# Mutational analysis of a minibinder against a DNA packaging protein

Target, a DNA packaging protein: MIISIEEGRNALRVDGDYNDDIIKPLIESIPEYLYLTTGHDWDDGKETHPLAKTTAKFVLQLWFDPQTDDSIRLKRTIDGLLVSLTALGRTQNG

Starting binder, 93 residues: KFTLEDFLDTLREFFEGFLRNTDDPEDIDGLEELFLALEEAFSDPNTDEEEIEKGIERFLNFFVEVYGDDNDKDLYKDIKSSFLSLVKLAFEN

The two are predicted to dock like this:
């Protein structure tokens, strides 16, 4: 997991486990999404990079509430974050 | 082996990836000016780590101010925290 369910709830500003049935599958999908979009495994059992955590939180926010006006700004930011993760991942392949 | 050059490349890719989806000249001019100042600071061997961190924080504060809104400001502050953590990692290597 890139982020925990608790981190996901905090990022979405929701309390308790009311939305867990929606949030948990989204969080579980994020590692593969980041792998497919950046070419690197960000959920490799080691300490999670801060940039990967932040990117996961933005992706979770977009998927949880994909409203058109907010989604344009969020998608723009996510695009930049994914390109940054791709660059960061290149430094880790040796 | 995450170096300061690796950090600058990562930040440059963020800046360029973000701007790929906008044509707004005001956004481009403001971010580009701050980023060029950062590149000059990284090129100067006399610039210390504290000055580099302040320049990065200034760049990211501008980004958060322009693009964050009340509903997601905490997420945009996480971007700032992420890049500040990465530059500290680069200073250690």
């Amino acid at each position: 997991m890139i982020i925990s369910i608790e981190e996901g709830r905090n990022a979405l500003r929701v309390d308790g486990d009311y939305n867990d049935d929606i949030i948990k599958p989204l969080i579980e999908s994020i590692p593969e999404y980041l792998y497919l979009t950046t070419g690197h495994d960000w959920d490799d059992g080691k300490e999670t990079h801060p940039l990967a955590k932040t990117t996961a939180k933005f992706v979770l926010q977009l998927w949880f509430d994909p409203q058109t006006d907010d989604s344009i700004r969020l998608k723009r930011t996510i695009d930049g974050l994914l390109v940054s993760l791709t660059a960061l991942g290149r430094t880790q392949n040796g | 082996k995450f170096t300061l050059e690796d950090f600058l490349d990562t930040l440059r890719e963020f800046f360029e990836g973000f701007l790929r989806n906008t044509d707004d000249p005001e956004d481009i001019d403001g971010l580009e000016e701050l980023f060029l100042a950062l590149e000059e600071a990284f090129s100067d061997p006399n610039t210390d780590e504290e000055e580099i961190e302040k320049g990065i924080e200034r760049f990211l504060n501008f980004f958060v101010e322009v693009y964050g809104d009340d509903n997601d400001k905490d997420l945009y502050k996480d971007i700032k925290s992420s890049f500040l953590s990465l530059v500290k990692l680069a200073f250690e290597n």

The target site is mostly helical, with hydrophobic Leu51, Phe58 and Leu81 and charged Lys57, Asp70, Arg73 and Arg76. The binder meets it mainly through helices 1 and 4 and the loop before helix 4. All structures and binding outcomes here are computed predictions, not laboratory measurements. Every mutation is in the binder, and each mutant is built on and compared with the running best.

## 1. Phe18→Gln

Phe18, in helix 1, packs against target Arg76 and Thr77. Glutamine is predicted to impair binding severely. It only grazes these residues, and binder Asn21 loses its hydrogen bond to target Asp79. A flexible polar chain probably cannot replace the ring's broad packing surface.

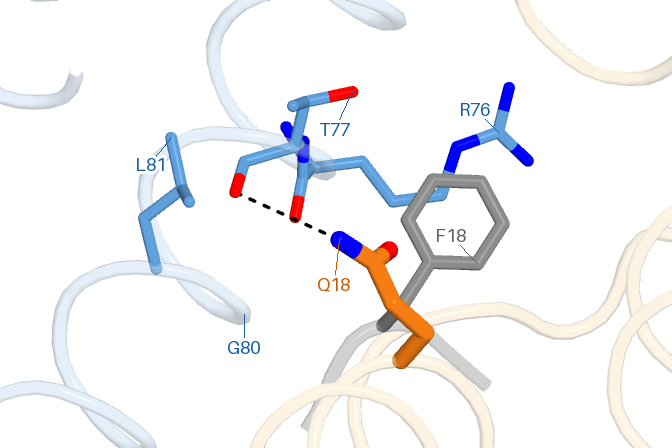
Phe18→Gln near target Arg76 and Thr77, with the old side chain gray, the new one orange and target residues blue. These views use one predicted model apiece and draw its polar contacts as dashes; some don't hold up in repeat predictions, and the text doesn't count them.

## 2. Leu75→Trp

Leu75, in helix 4, rests against target Lys57, Phe58 and Gln61. The mutant ranks far worse. No reliable binding pose emerges, suggesting that the indole does not fit the space leucine occupies.

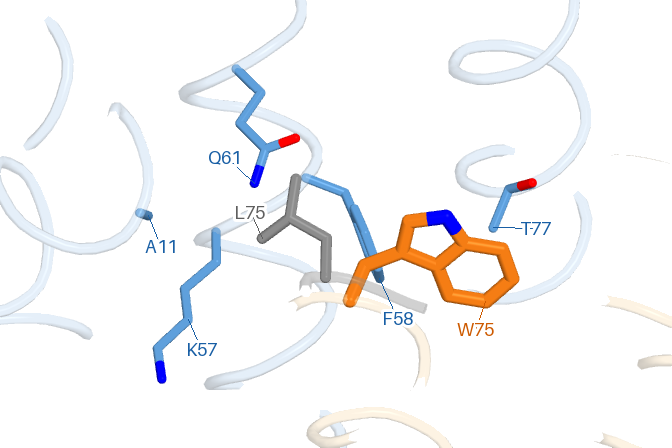
Leu75→Trp near target Lys57, Phe58 and Gln61.

## 3. Leu75→Val

The same leucine, facing target Lys57, Phe58 and Gln61, becomes a shorter, β-branched residue. This is expected to hurt greatly, and the pose is again uncertain. With both a larger and a smaller hydrophobe disfavored, shape appears to matter here as well as hydrophobicity.

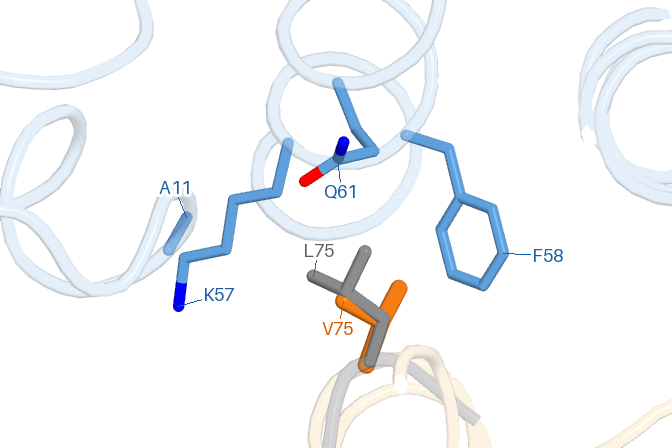
Leu75→Val, overlaid on the earlier pose, near target Lys57, Phe58 and Gln61.

## 4. Val66→Ala

Val66, in helix 3, has no lasting contact with the target. The mutant ranks better and becomes the running best. Alanine makes no steady contact either, so the interface offers no explanation; its greater helix propensity may benefit the binder's fold.

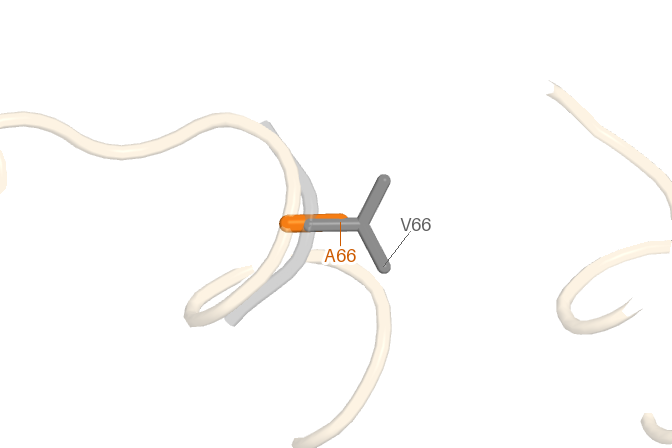
Val66→Ala, with no target residue close enough to draw.

## 5. Ile79→Leu

Ile79, in helix 4, packs against target Phe58 and Leu81. Predicted binding is essentially unchanged, and isoleucine stays. Leucine keeps both contacts, suggesting that this patch accepts either branching pattern at the same volume.

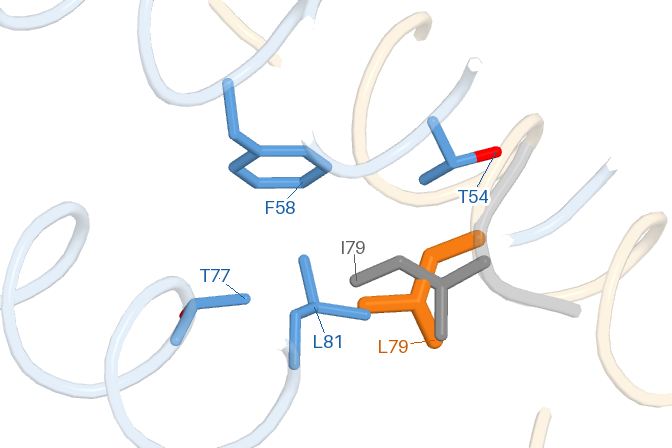
Ile79→Leu near target Phe58 and Leu81.

## 6. Tyr67→Gln

Tyr67, in helix 3, forms a backbone hydrogen bond with target Arg73. A large loss of binding is predicted. The bond survives, but binder Phe18 loses contact with target Thr77, and binder Phe2 with target Thr91. The tyrosine ring may help position helix 1.

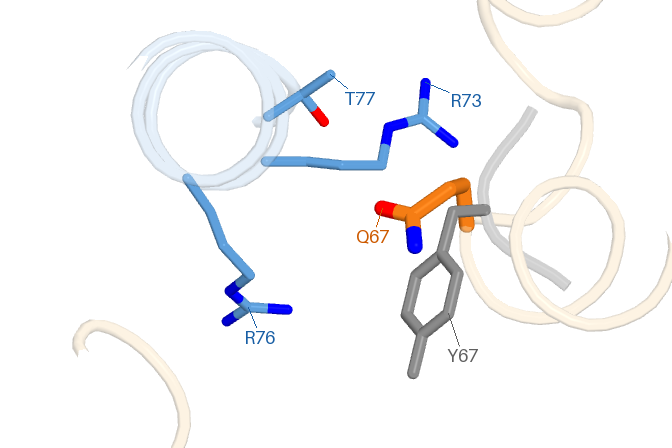
Tyr67→Gln near target Arg73, Arg76 and Thr77.

## 7. Glu13→Met, Gly17→Asp and Leu86→Ile

In helix 1, Glu13 packs against target Val83 and Ala87, while Gly17 skims target Arg76, Asp79, Gly80 and Val83. Leu86, in helix 4, brushes target Leu51 and Leu88. Together the mutations rank far worse. The model finds no dependable pose, and their separate effects cannot be resolved.

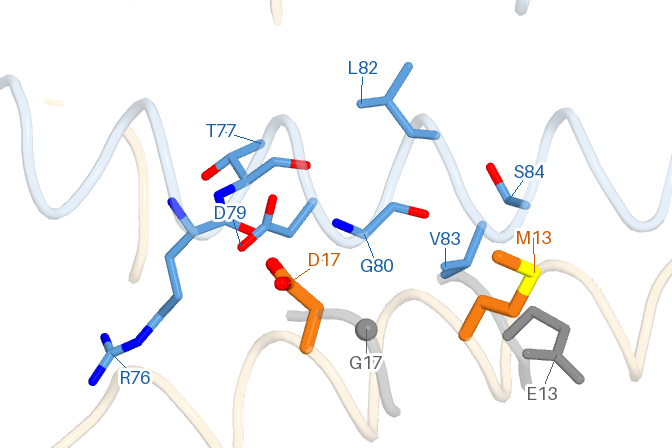
Glu13→Met and Gly17→Asp, overlaid on the earlier pose, near target Asp79, Gly80 and Val83.

## 8. Glu13→Ala

Glu13, lying against target Val83 and Ala87, now changes alone. Alanine is predicted to improve binding and joins Ala66 in the running best. It retains only the Val83 contact. A small, helix-favoring residue may suit this nonpolar surface better than a carboxylate that must shed water.

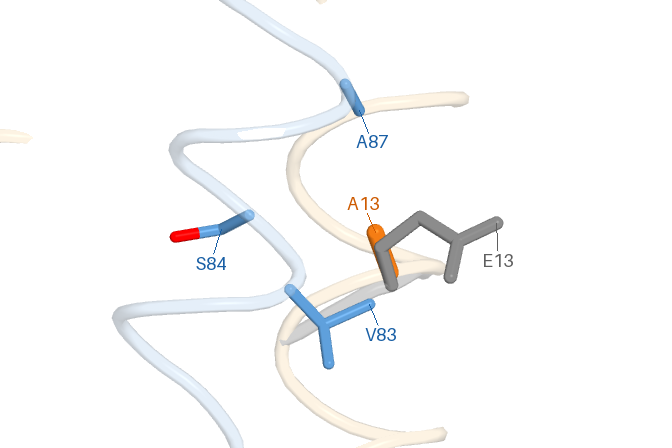
Glu13→Ala near target Val83, Ser84 and Ala87.

## 9. Gly17→Ser, Tyr67→Gln and Ser82→Ala

Gly17 lies lightly over the target around Gly80, and Tyr67 hydrogen-bonds to target Arg73. Ser82, in helix 4, packs against target Pro50 and Leu51 and hydrogen-bonds to the Pro50 backbone and Thr54. The combination is expected to hurt substantially. Ser17 packs against target Val83, but Ala82 loses both hydrogen bonds and Gln67 barely reaches target Arg73. Tyr67→Gln was costly alone and could account for the result.

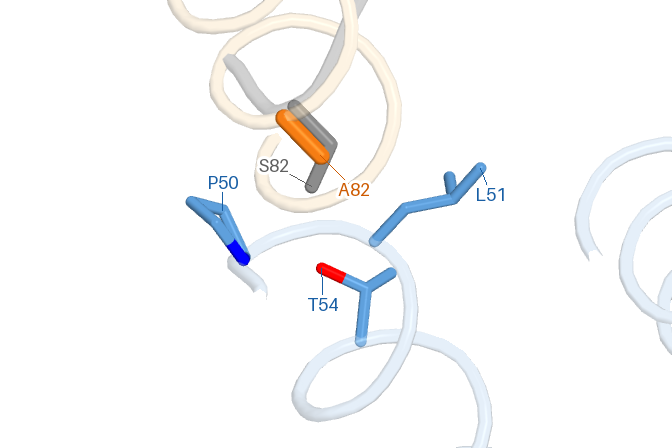
Ser82→Ala near target Pro50, Leu51 and Thr54.

## 10. Phe14→Leu

Phe14, in helix 1, covers target Thr77, Gly80 and Leu81. Leucine ranks far worse, leaving no well-defined pose. Glycine's missing side chain creates a shallow hollow on the target helix, which a flat ring probably fills better than a branched chain.

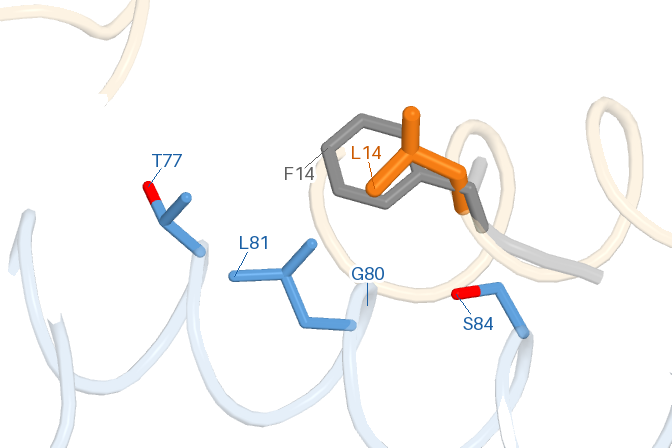
Phe14→Leu, overlaid on the earlier pose, near target Thr77, Gly80 and Leu81.

## 11. Phe14→Tyr, Phe18→Val and Asp72→Glu

The two phenylalanines together cover target Arg76, Thr77, Gly80 and Leu81. Loop residue Asp72 forms a salt bridge with target Arg73, close to the like charge of target Asp70. These mutations are predicted to impair binding sharply. Tyr14 keeps target Gly80 and Leu81 but loses Thr77, and Val18 makes only glancing contact. Glu72 retains the bridge and reaches target Leu74. Losing the ring at 18 is a plausible cause, as in mutant 1, but is not isolated.

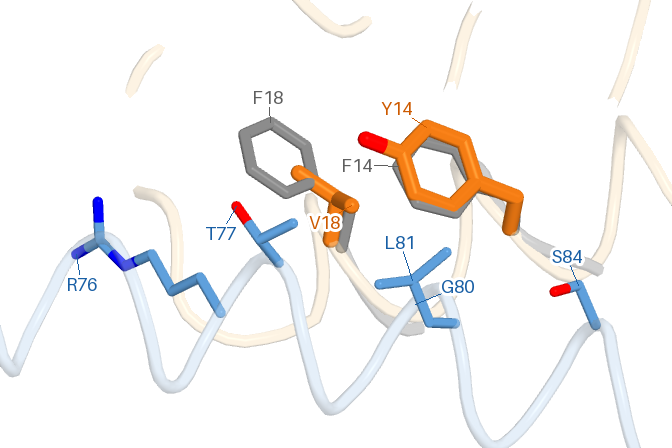
Phe14→Tyr and Phe18→Val near target Arg76, Thr77, Gly80 and Leu81.

## 12. Phe14→Met

The ring over target Thr77, Gly80 and Leu81 gives way to a flexible thioether chain. This mutant ranks far below the running best. Its pose is unreliable, suggesting that flexibility cannot substitute for the ring's shape.

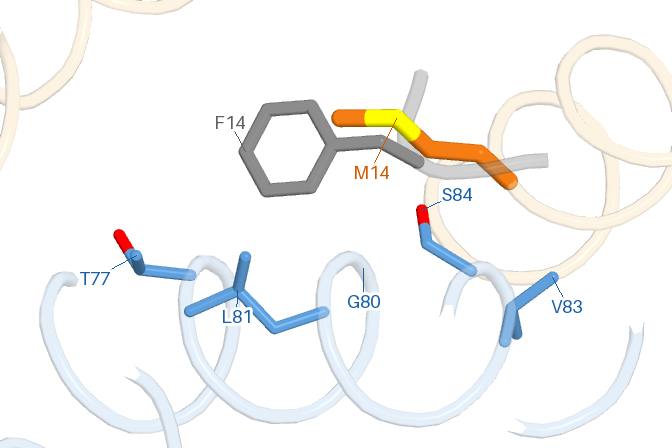
Phe14→Met near target Thr77, Gly80 and Leu81.

## 13. Asn21→Tyr

Asn21, in the loop after helix 1, now only brushes target Asp79. The ranking hardly moves, and asparagine stays. Tyrosine makes equally faint contact, so this position is probably peripheral.

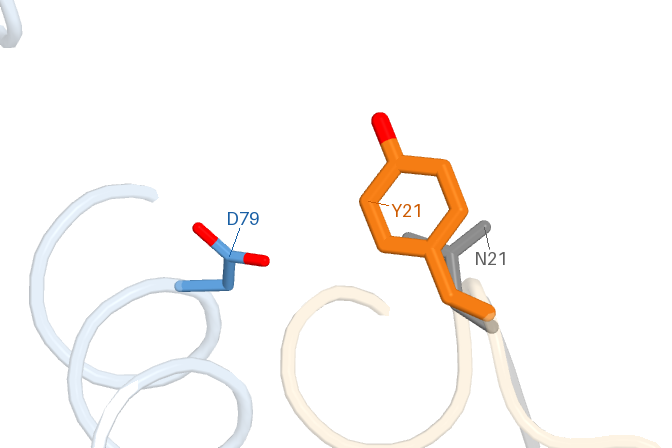
Asn21→Tyr near target Asp79.

## 14. Phe14→Val

A small β-branched residue replaces the ring against target Thr77, Gly80 and Leu81. Valine is expected to hurt severely. As with leucine and methionine, no trustworthy pose is found, supporting the inference that this hollow needs an aromatic ring.

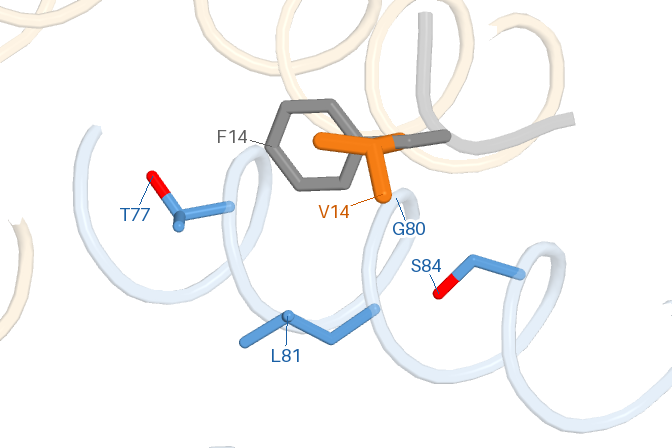
Phe14→Val, overlaid on the earlier pose, near target Thr77, Gly80 and Leu81.

## 15. Asn71→Arg

Asn71, in the loop before helix 4, grazes target Arg13. Arginine leaves predicted binding about the same and is not retained. It forms a salt bridge with target Asp70, but the cost of desolvating and ordering the side chain may offset that gain.

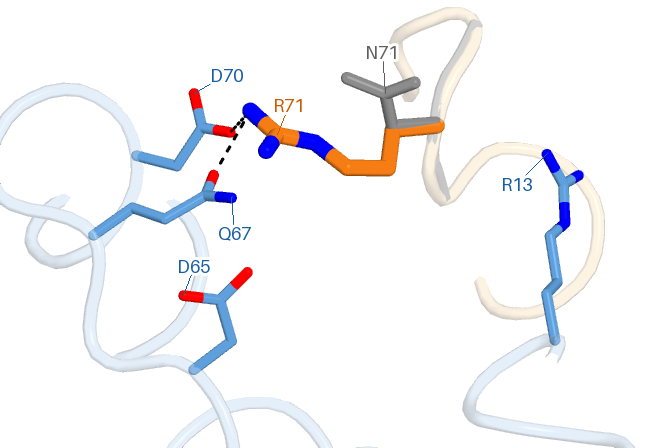
Asn71→Arg near target Arg13 and Asp70.

## 16. Gly17→Glu

Gly17 makes faint contact with target Arg76, Asp79, Gly80 and Val83. The mutant ranks level with the running best, which keeps glycine. Glutamate packs against target Asp79, Gly80 and Val83, though repulsion from Asp79 may cancel the benefit. The position evidently has room for a side chain.

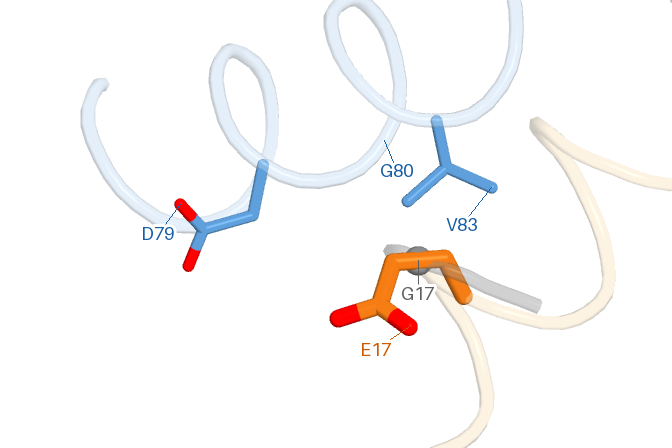
Gly17→Glu near target Asp79, Gly80 and Val83.

## 17. Leu4→Ile, Asn71→Val and Ser82→Asp

Leu4, in helix 1, has no steady target contact, and Asn71 grazes target Arg13. Ser82 packs against target Pro50 and Leu51 and hydrogen-bonds to Pro50 and Thr54. The set is predicted to improve binding, and all three mutations enter the running best. Ile4 remains off the interface, while Val71 gains a backbone hydrogen bond with target Arg13. Asp82 keeps the packing and the Thr54 bond but loses the Pro50 bond, and a few other helix 4 contacts lapse. Better anchoring of the loop may contribute, but no single mutation can be credited.

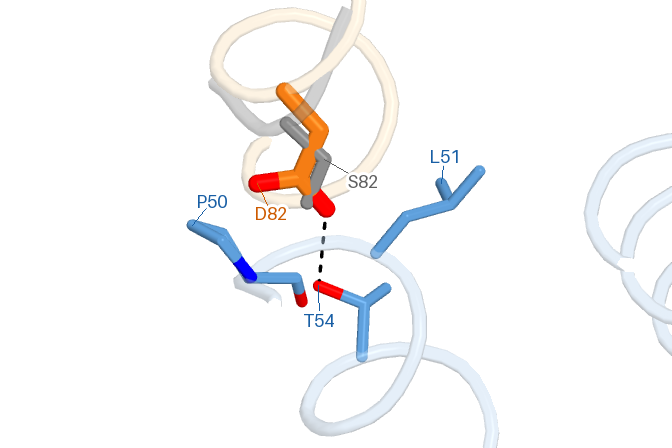
Ser82→Asp near target Pro50, Leu51 and Thr54.

## 18. Glu5→Arg, Asp9→Glu and Tyr67→Gln

In helix 1, Glu5 makes no lasting target contact and Asp9 skims target Ala87. Tyr67 has its backbone hydrogen bond with target Arg73. The mutant ranks worse. Contacts at the mutated positions are unchanged, but binder Phe18 loses its hydrogen bond with target Arg76 and its packing on Thr77, despite new polar contacts elsewhere. That Thr77 contact disappears in all three Gln67 mutants, consistent with a supporting role for tyrosine.

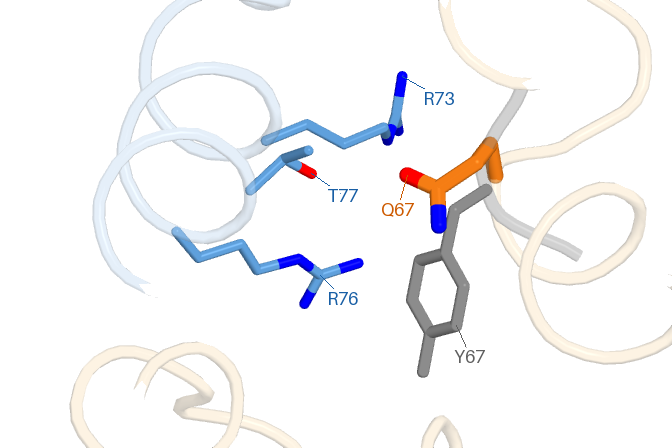
Tyr67→Gln near target Arg73, Arg76 and Thr77.

## 19. Asp72→Glu, Asp78→Gln and Phe83→Leu

Asp72 forms a salt bridge with target Arg73. In helix 4, Asp78 pairs with target Lys57 and packs against Thr54, while Phe83 brushes target Leu51 and Ser84. The three changes are expected to hurt. Glu72 keeps its bridge and adds contact with target Leu74, Gln78 offers only a hydrogen bond to target Lys57, and Leu83 has no steady contact. The lost charge pair or reduced packing could be responsible.

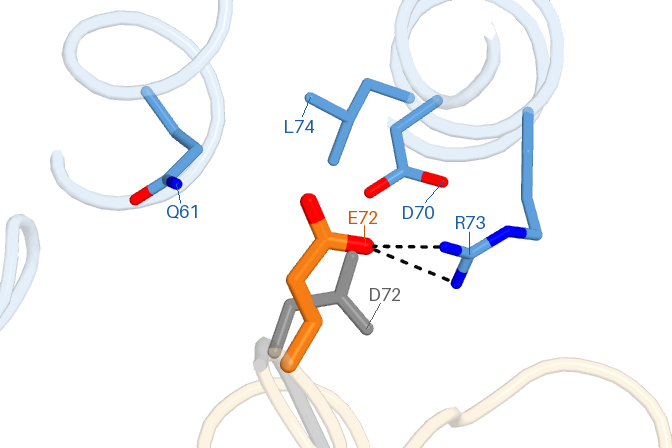
Asp72→Glu near target Asp70, Arg73 and Leu74.

## The best design

Mutant 17 is the overall best, carrying Leu4→Ile, Glu13→Ala, Val66→Ala, Asn71→Val and Ser82→Asp. It ranks far better than the start, with a confidently predicted interface.

Final binder: KFTIEDFLDTLRAFFEGFLRNTDDPEDIDGLEELFLALEEAFSDPNTDEEEIEKGIERFLNFFVEAYGDDVDKDLYKDIKSDFLSLVKLAFEN

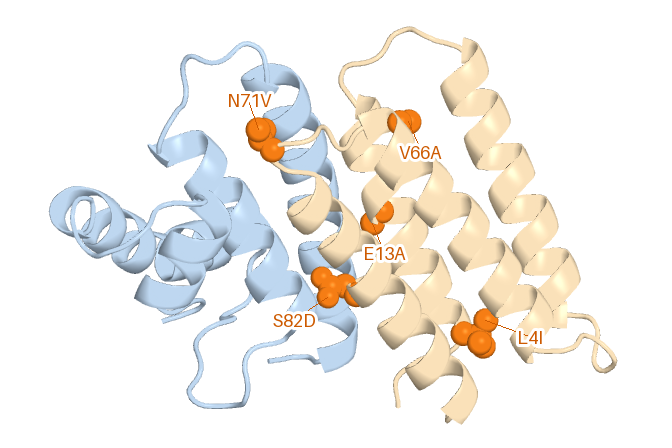
The final complex, with the target pale blue, the binder pale orange and side chains that differ from the start as orange spheres.

## What the target wants from a binder

The predictions favor a closely fitted hydrophobic center: binder Phe14 over target Gly80 and Leu81, binder Phe18 against target Arg76 and Thr77, and binder Leu75 against target Lys57 and Phe58. Binder position 79 accepts isoleucine or leucine. Binder Tyr76, never mutated, packs on target Phe58 and hydrogen-bonds to Arg73 and Thr77.

Around this center, the favored design sets acidic residues against target bases: binder Asp69 and Asp72 with Arg73, Asp74 with Arg13, and Asp78 with Lys57. Binder position 82 hydrogen-bonds to target Thr54 as serine or aspartate. These polar contacts were not tested individually. Alanine is favored at binder position 13, facing target Val83, and at 66, away from the interface.

The predictions argue against removing the rings at binder positions 14, 18 and 67, or resizing Leu75. Binder positions 17, 21 and 71 tolerate larger residues, but the added bulk or contacts alone bring no predicted gain.